# Substitutions in a minibinder against 3-hydroxyacyl-ACP dehydratase

Target, 3-hydroxyacyl-ACP dehydratase from Elusimicrobiaceae: MSLETALKNCFTGRRENRFLYLIPPGFPAFEGHFPGNPLLPAVCQTGLCADALSRQEGKPLEISAVARAKFMRPVLPGAQVQITLTPRPDGKTLCELADPISGQKFSQIIVQVKERV

Starting binder: QAVMPSEMELEIKTENGKTKVTATAFDKDGNELGTASAEKDGPQSLEFLVKLVMEMKDKDGNIVLSPGFKNKNLQ

Folding the sequences together gives this model.
């Protein structure tokens, strides 16, 4: 199973521009990242953004560029992740990843997407 | 050993079938602490990107294990 498919399977719900995910302890990308202290890779967080945007737009989208991404808190096994999508004037999207219960921020990622052909 | 910054910036670009990842680390005051990069010809999948990121090195050739975030004093 691809990481893209595994990320899509983490989706648990949507409310307006907020998209919820549950990252299971067995998520494939924890392997080797890091032994004894598993953390969700930054690029997997960009993959969640692409999935959330695909769901919002109702079509398959992929990341064409990451203009800026800030990573403030690790996403640990079993974490819930809320992604809030905010359109920017330049046509990119601000993706804010946070714990939906505590409000603690994981990352802020500005992405450009394109439709997957 | 990987640097544990307060914040990191990540850039991913694919041109002419080559994918480049660049990570820039900053302290809490916004000062740049360093950069690391990796590039490789290859497909643009998440599996490829995860593997590429694990190969990133700073200017001195030290491996940067995760440009997303790494706990300081990983224990």
């Amino acid at each position: 199973m691809s990481l893209e498919t595994a990320l899509k399977n983490c989706f648990t719900g949507r409310r307006e521009n907020r998209f919820l995910y549950l990252i299971p302890p067995g998520f494939p990308a924890f392997e080797g990242h890091f032994p004894g202290n598993p953390l969700l890779p930054a690029v997997c967080q960009t993959g969640l953004c692409a999935d959330a945007l695909s769901r919002q737009e109702g079509k398959p989208l992929e990341i064409s560029a990451v203009a800026r991404a800030k990573f403030m808190r690790p996403v640990l096994p079993g974490a819930q992740v809320q992604i809030t999508l905010t359109p920017r004037p330049d046509g990119k999207t601000l993706c804010e990843l946070a714990d939906p219960i505590s409000g603690q921020k994981f990352s802020q990622i500005i992405v450009q997407v394109k439709e997957r052909v | 050993q990987a640097v544990m910054p307060s914040e990191m910036e990540l850039e991913i670009k694919t041109e002419n079938g080559k994918t480049k990842v660049t990570a820039t680390a900053f302290d809490k005051d916004g000062n740049e602490l360093g950069t690391a990069s990796a590039e490789k010809d290859g497909p643009q999948s998440l599996e490829f990107l995860v593997k590429l990121v694990m190969e990133m090195k700073d200017k001195d050739g030290n491996i940067v294990l995760s440009p997303g975030f790494k706990n300081k004093n990983l224990q």

All structures and binding effects here, however plausible, are computed rather than measured.

## L10I

A quick pass on L10I predicts that it hurts binding. Binder L10, in the first strand, rests against target F71, but the mutant has no dependable placement on the target. Isoleucine is just as hydrophobic, so side-chain shape may matter here. The starting design remains the running best.

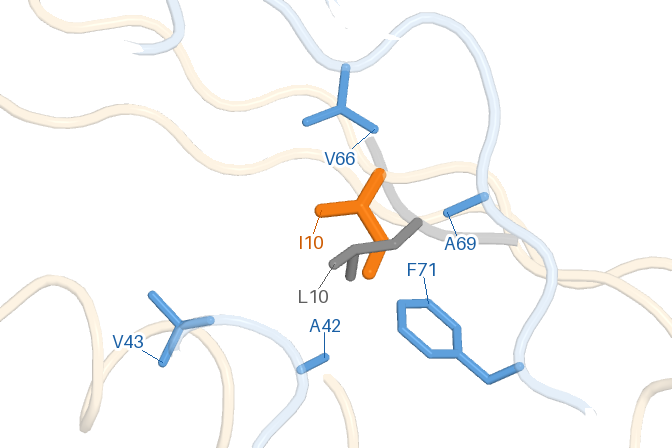
L10I near target V43 and F71, with the old side chain gray, the new one orange and target residues blue. Throughout, dashed lines are the polar contacts of just the one model drawn; some don't hold up in repeat predictions, and the text doesn't count them.

## E9F+L10K

If E9F+L10K is tested, it is expected to come out behind the running best. The substitutions remove binder E9's salt bridge to target R68 and put a charge beside target F71. Either could explain why the mutant finds no clear binding position.

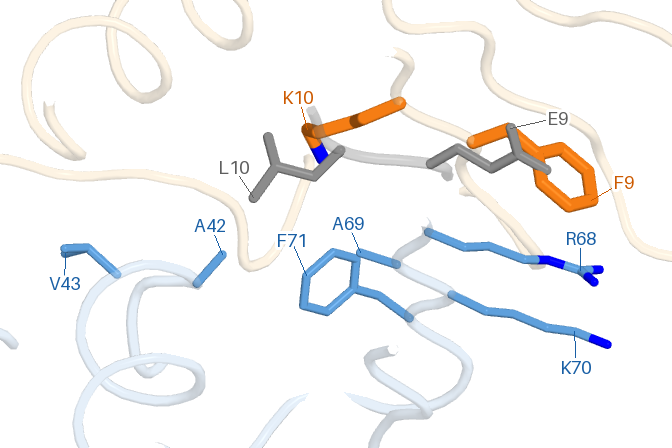
E9F+L10K with target R68, K70 and F71.

## E7Q

In mutant E7Q, predicted target binding is greatly enhanced. Binder E7 only grazes target K70, F71 and M72, whereas Q7 settles against M72. A neutral amide may be easier to hold beside methionine than a carboxylate. Elsewhere, binder L46 loses target L7 and binder E47 loses target S2, so the contacts hardly explain the size of the gain. E7Q becomes the running best.

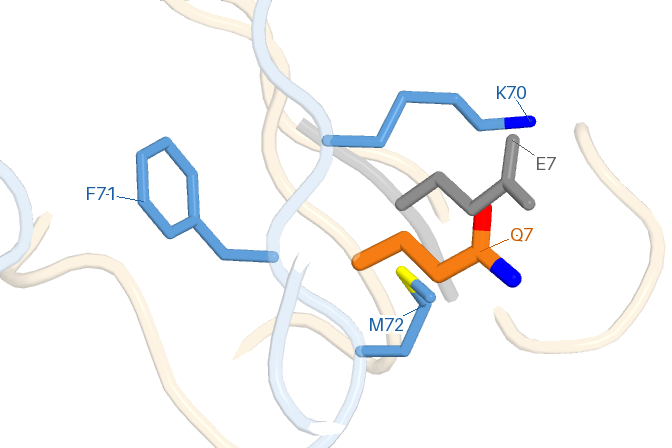
E7Q with target K70, F71 and M72.

## Q7V+E9W

By the model's reckoning, Q7V+E9W is a weaker binder than the running best. Binder position 7 trades target M72 for K70, and W9 lies against target R68 as well as K70, which E9 already touches. Binder L46 regains target L7, while binder M54 loses target H33. Nonpolar side chains may be poor partners for this basic patch.

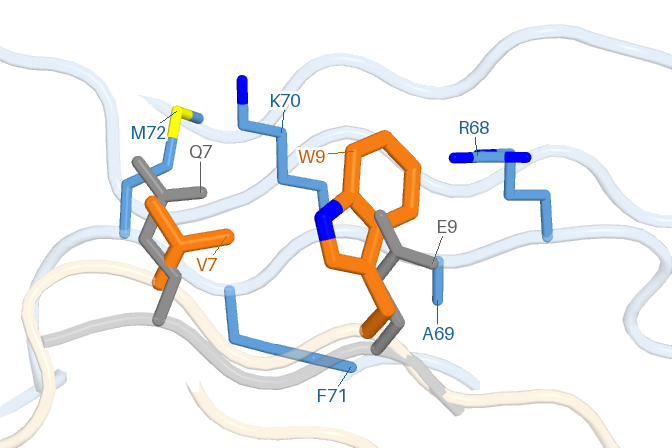
Q7V+E9W with target R68, K70 and M72.

## S6V+P67F

At first look, S6V+P67F seems to hurt predicted binding. Binder position 6 just brushes target F71 and M72 as either residue. The binder's loop residue P67 sits against target A42 and F71, but F67 holds no lasting contact and the binder shifts. Losing the compact proline is a plausible cause, though it is not isolated.

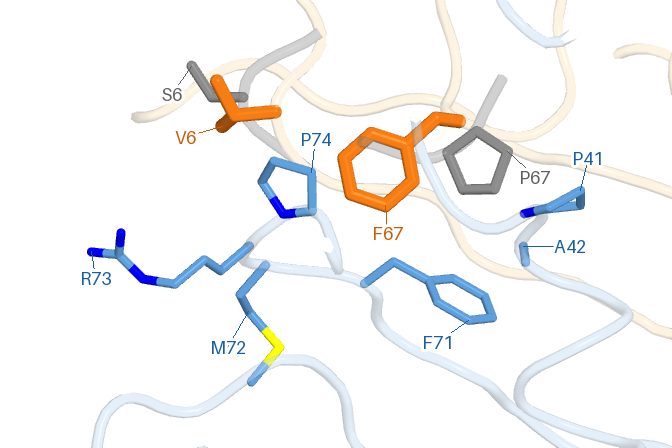
S6V+P67F with target A42, F71 and M72.

## M8K+L10N

M8K+L10N should, on prediction, land far behind the running best. Binder M8 and L10 make backbone hydrogen bonds to target F71 and A69 respectively, pairing strand with strand, and both side chains touch F71. With two polar replacements, no reliable complex emerges, perhaps because the ring loses its nonpolar cover.

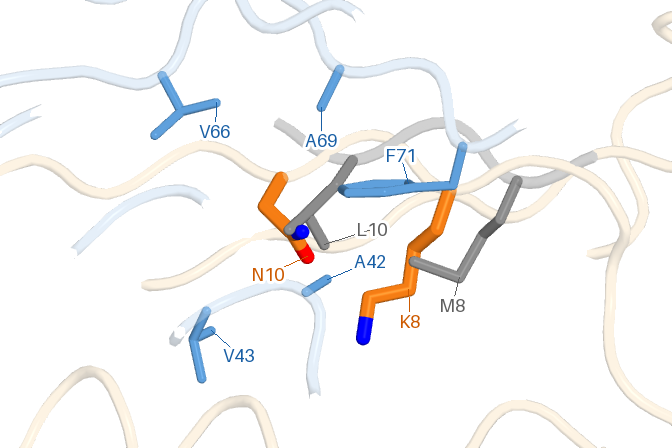
M8K+L10N with target A42, A69 and F71.

## M8V

Mutant M8V shows sharply diminished binding in the model, and its position on the target is uncertain. Valine is hydrophobic and suits strands, but may lack the reach that lets binder M8 lie against target F71.

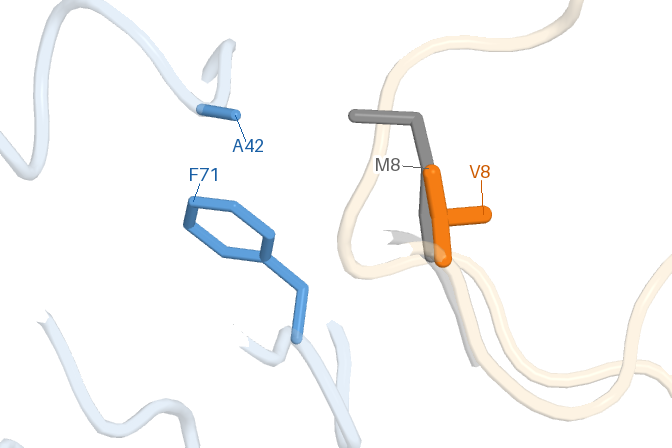
M8V with target A42 and F71.

## L10D

The model makes L10D a much weaker binder than the running best, and cannot place it reliably. Where binder L10 meets target F71, aspartate would bring a charge into nonpolar surroundings. It also favors strands poorly, which may undermine the backbone bond to target A69.

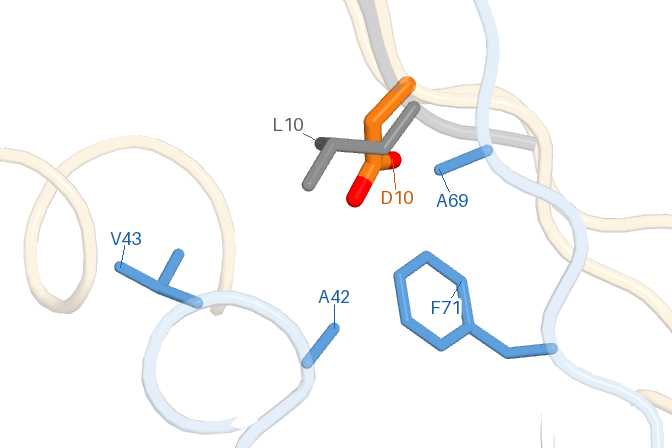
L10D laid onto the earlier design's pose, with target A69 and F71.

## L10F+L46F

A quick pass on L10F+L46F predicts severe harm to binding. Binder L10 touches target F71, and binder L46, in the first helix, touches target L3 and E4. The mutant yields no trustworthy arrangement. One or both rings may be too bulky for these leucine sites.

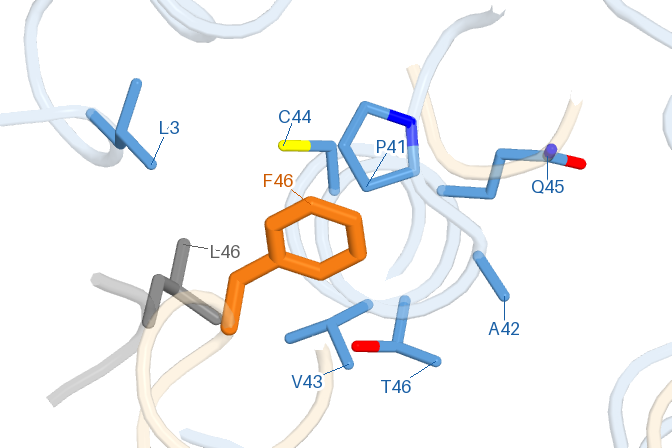
L46F laid onto the earlier design's pose, with target L3, V43 and Q45.

## E9K+L46G

If tested, E9K+L46G is predicted to fall well behind the running best. Binder E9 lies against target K70, so lysine would face a like charge. Glycine removes binder L46's contact surface for target L3 and E4 and may loosen the helix. Either could account for the unresolved binding mode.

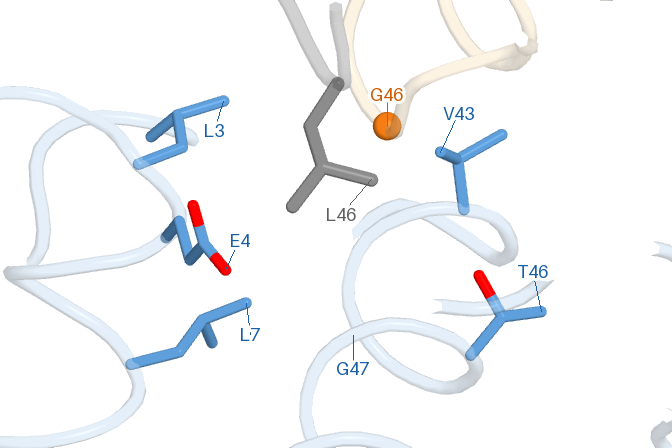
L46G laid onto the earlier design's pose, with target L3, E4 and L7.

## L10Q

In mutant L10Q, computed binding is diminished. Binder Q10 keeps both the backbone bond to target A69 and the contact with F71. Binder Q44 gains a hydrogen bond to the target S64 backbone and binder L46 reaches target L7, while binder M54 loses target H33. Taken with the other substitutions at position 10, this suggests that the site favors both leucine's shape and its nonpolar character.

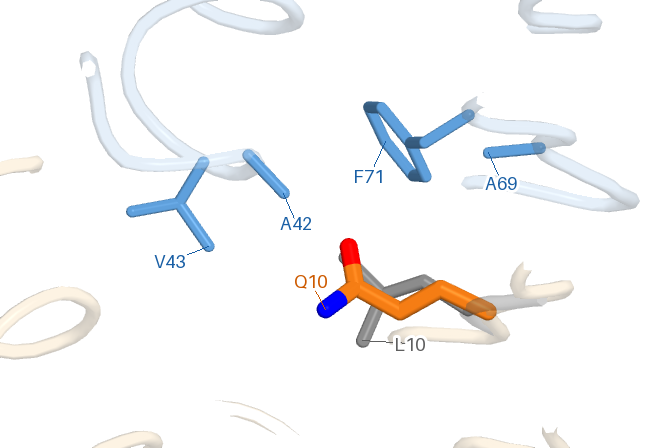
L10Q with target V43, A69 and F71.

## E11P+F69Q

By the model's reckoning, E11P+F69Q is a far stronger binder than the running best. Binder position 11 moves from skimming target V66 and A67 to skimming S64 and A65. The binder's loop residue F69 rests on target R73 and P74, whereas Q69 has no consistent partner.

The binder repositions. Its M8 and L10 give up their backbone bonds to target F71 and A69, and L10 leaves the F71 ring. In exchange, binder V3 meets target F34 and L39, and binder M4 meets target A42. Proline lacks a backbone NH and may favor a different strand alignment, while removing phenylalanine may release the old one. Neither can be credited alone, and both carry forward into the running best.

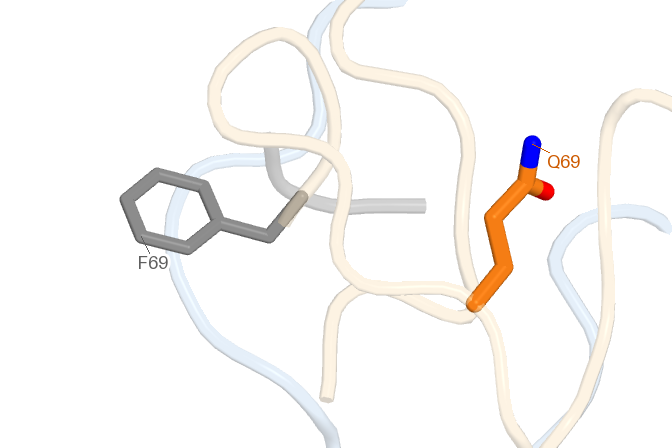
F69Q with the old binder laid onto the new pose, and no target residue close enough to draw.

## T14E+V50Q

On a quick pass, T14E+V50Q seems to help predicted binding. Binder T14 hardly reaches target K114, while E14 forms a salt bridge with it, despite the nearby negative charge of target E62. In the binder's helix, Q50 keeps valine's contacts with target P41 and V43 and adds a hydrogen bond to H33. These polar pairings may outweigh binder L46 losing target L7 and binder M54 losing target H33. Both substitutions join the running best.

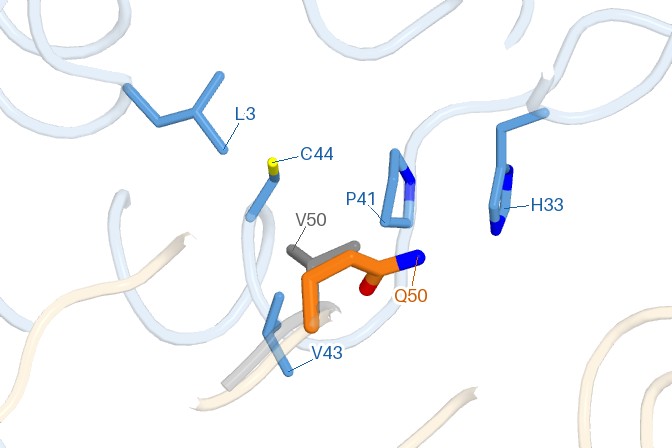
V50Q with target H33, P41 and V43.

## E14N+Q50F

E14N+Q50F is expected to finish behind the running best. Binder N14 loses the salt bridge to target K114, and binder F50 touches target H33, P41 and V43 without the hydrogen bond. Elsewhere, binder M54 regains target H33, binder L46 makes a backbone hydrogen bond with target E4, and binder E47 nears that residue's like charge. The result supports the two polar pairings without separating them.

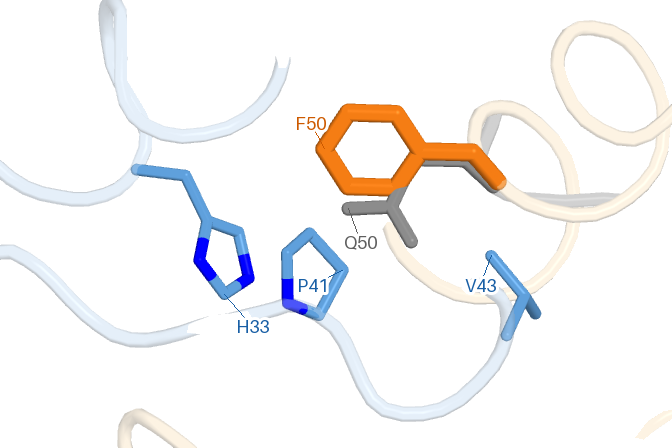
Q50F with target H33, P41 and V43.

## E47V+V53W

For mutant E47V+V53W, modelled binding is greatly diminished. Binder V47 still touches target L3 but cannot make glutamate's hydrogen bond to its backbone. Binder W53 adds target A42 to valine's contact with V43, while binder M4 loses target L39 and A42 and binder P5 loses target F71. Tryptophan may crowd out the binder's N-terminal loop, though the lost hydrogen bond could also matter. New contacts from binder L46 and M54 do not appear to compensate.

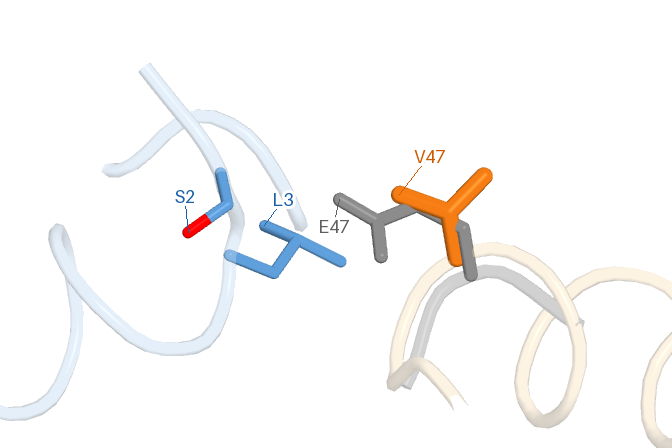
E47V with target S2 and L3.

## Q7E+Q44L

The model rates Q7E+Q44L a weaker binder than the running best. Binder Q7 hydrogen-bonds to target R68 and touches K70, but E7 keeps only K70, despite its complementary charge. In a binder loop, Q44 lies against target E62 and bonds to the I63 backbone, whereas L44 only brushes target E4. Binder V3 also loses target L39, and binder P5 and M8 lose target F71. Both glutamines may help seat the binder.

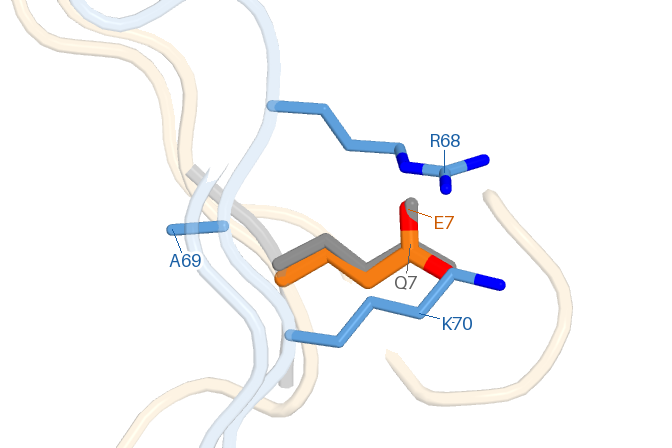
Q7E with target R68, A69 and K70.

## What the target wants

The best design overall carries E7Q+E11P+T14E+V50Q+F69Q and is predicted to bind far better than the start, with a confidently modelled interface.

Final binder: QAVMPSQMELPIKEENGKTKVTATAFDKDGNELGTASAEKDGPQSLEFLQKLVMEMKDKDGNIVLSPGQKNKNLQ

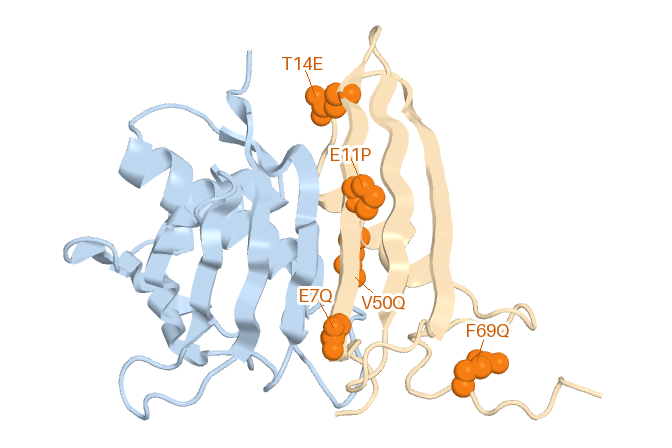
The final complex, target pale blue and binder pale orange, with side chains that differ from the start as orange spheres.

The predictions favor a strand paired along the target's edge: binder S6, M8, L10 and I12 make backbone bonds to target F71, A69, V66 and S64 respectively. Nonpolar side chains accompany it. Binder V3, M4, P5, M8 and P67 together cover target F34, L39, A42 and F71, while binder L49 and V53 meet target V43 and binder L46 meets target L3.

Around these, the predictions favor specific polar partners. Binder Q7 and E9 engage target R68, and binder E14 pairs with target K114. Binder Q50 bonds to target H33, and binder Q44 and E47 reach the backbones of target I63 and L3.

The modelled results argue against replacing binder M8 or L10, although both were varied only before the strand realigned. Mostly from paired substitutions, they also discourage glycine or phenylalanine at binder position 46, tryptophan at 53, and exchanging the polar partners for hydrophobic side chains.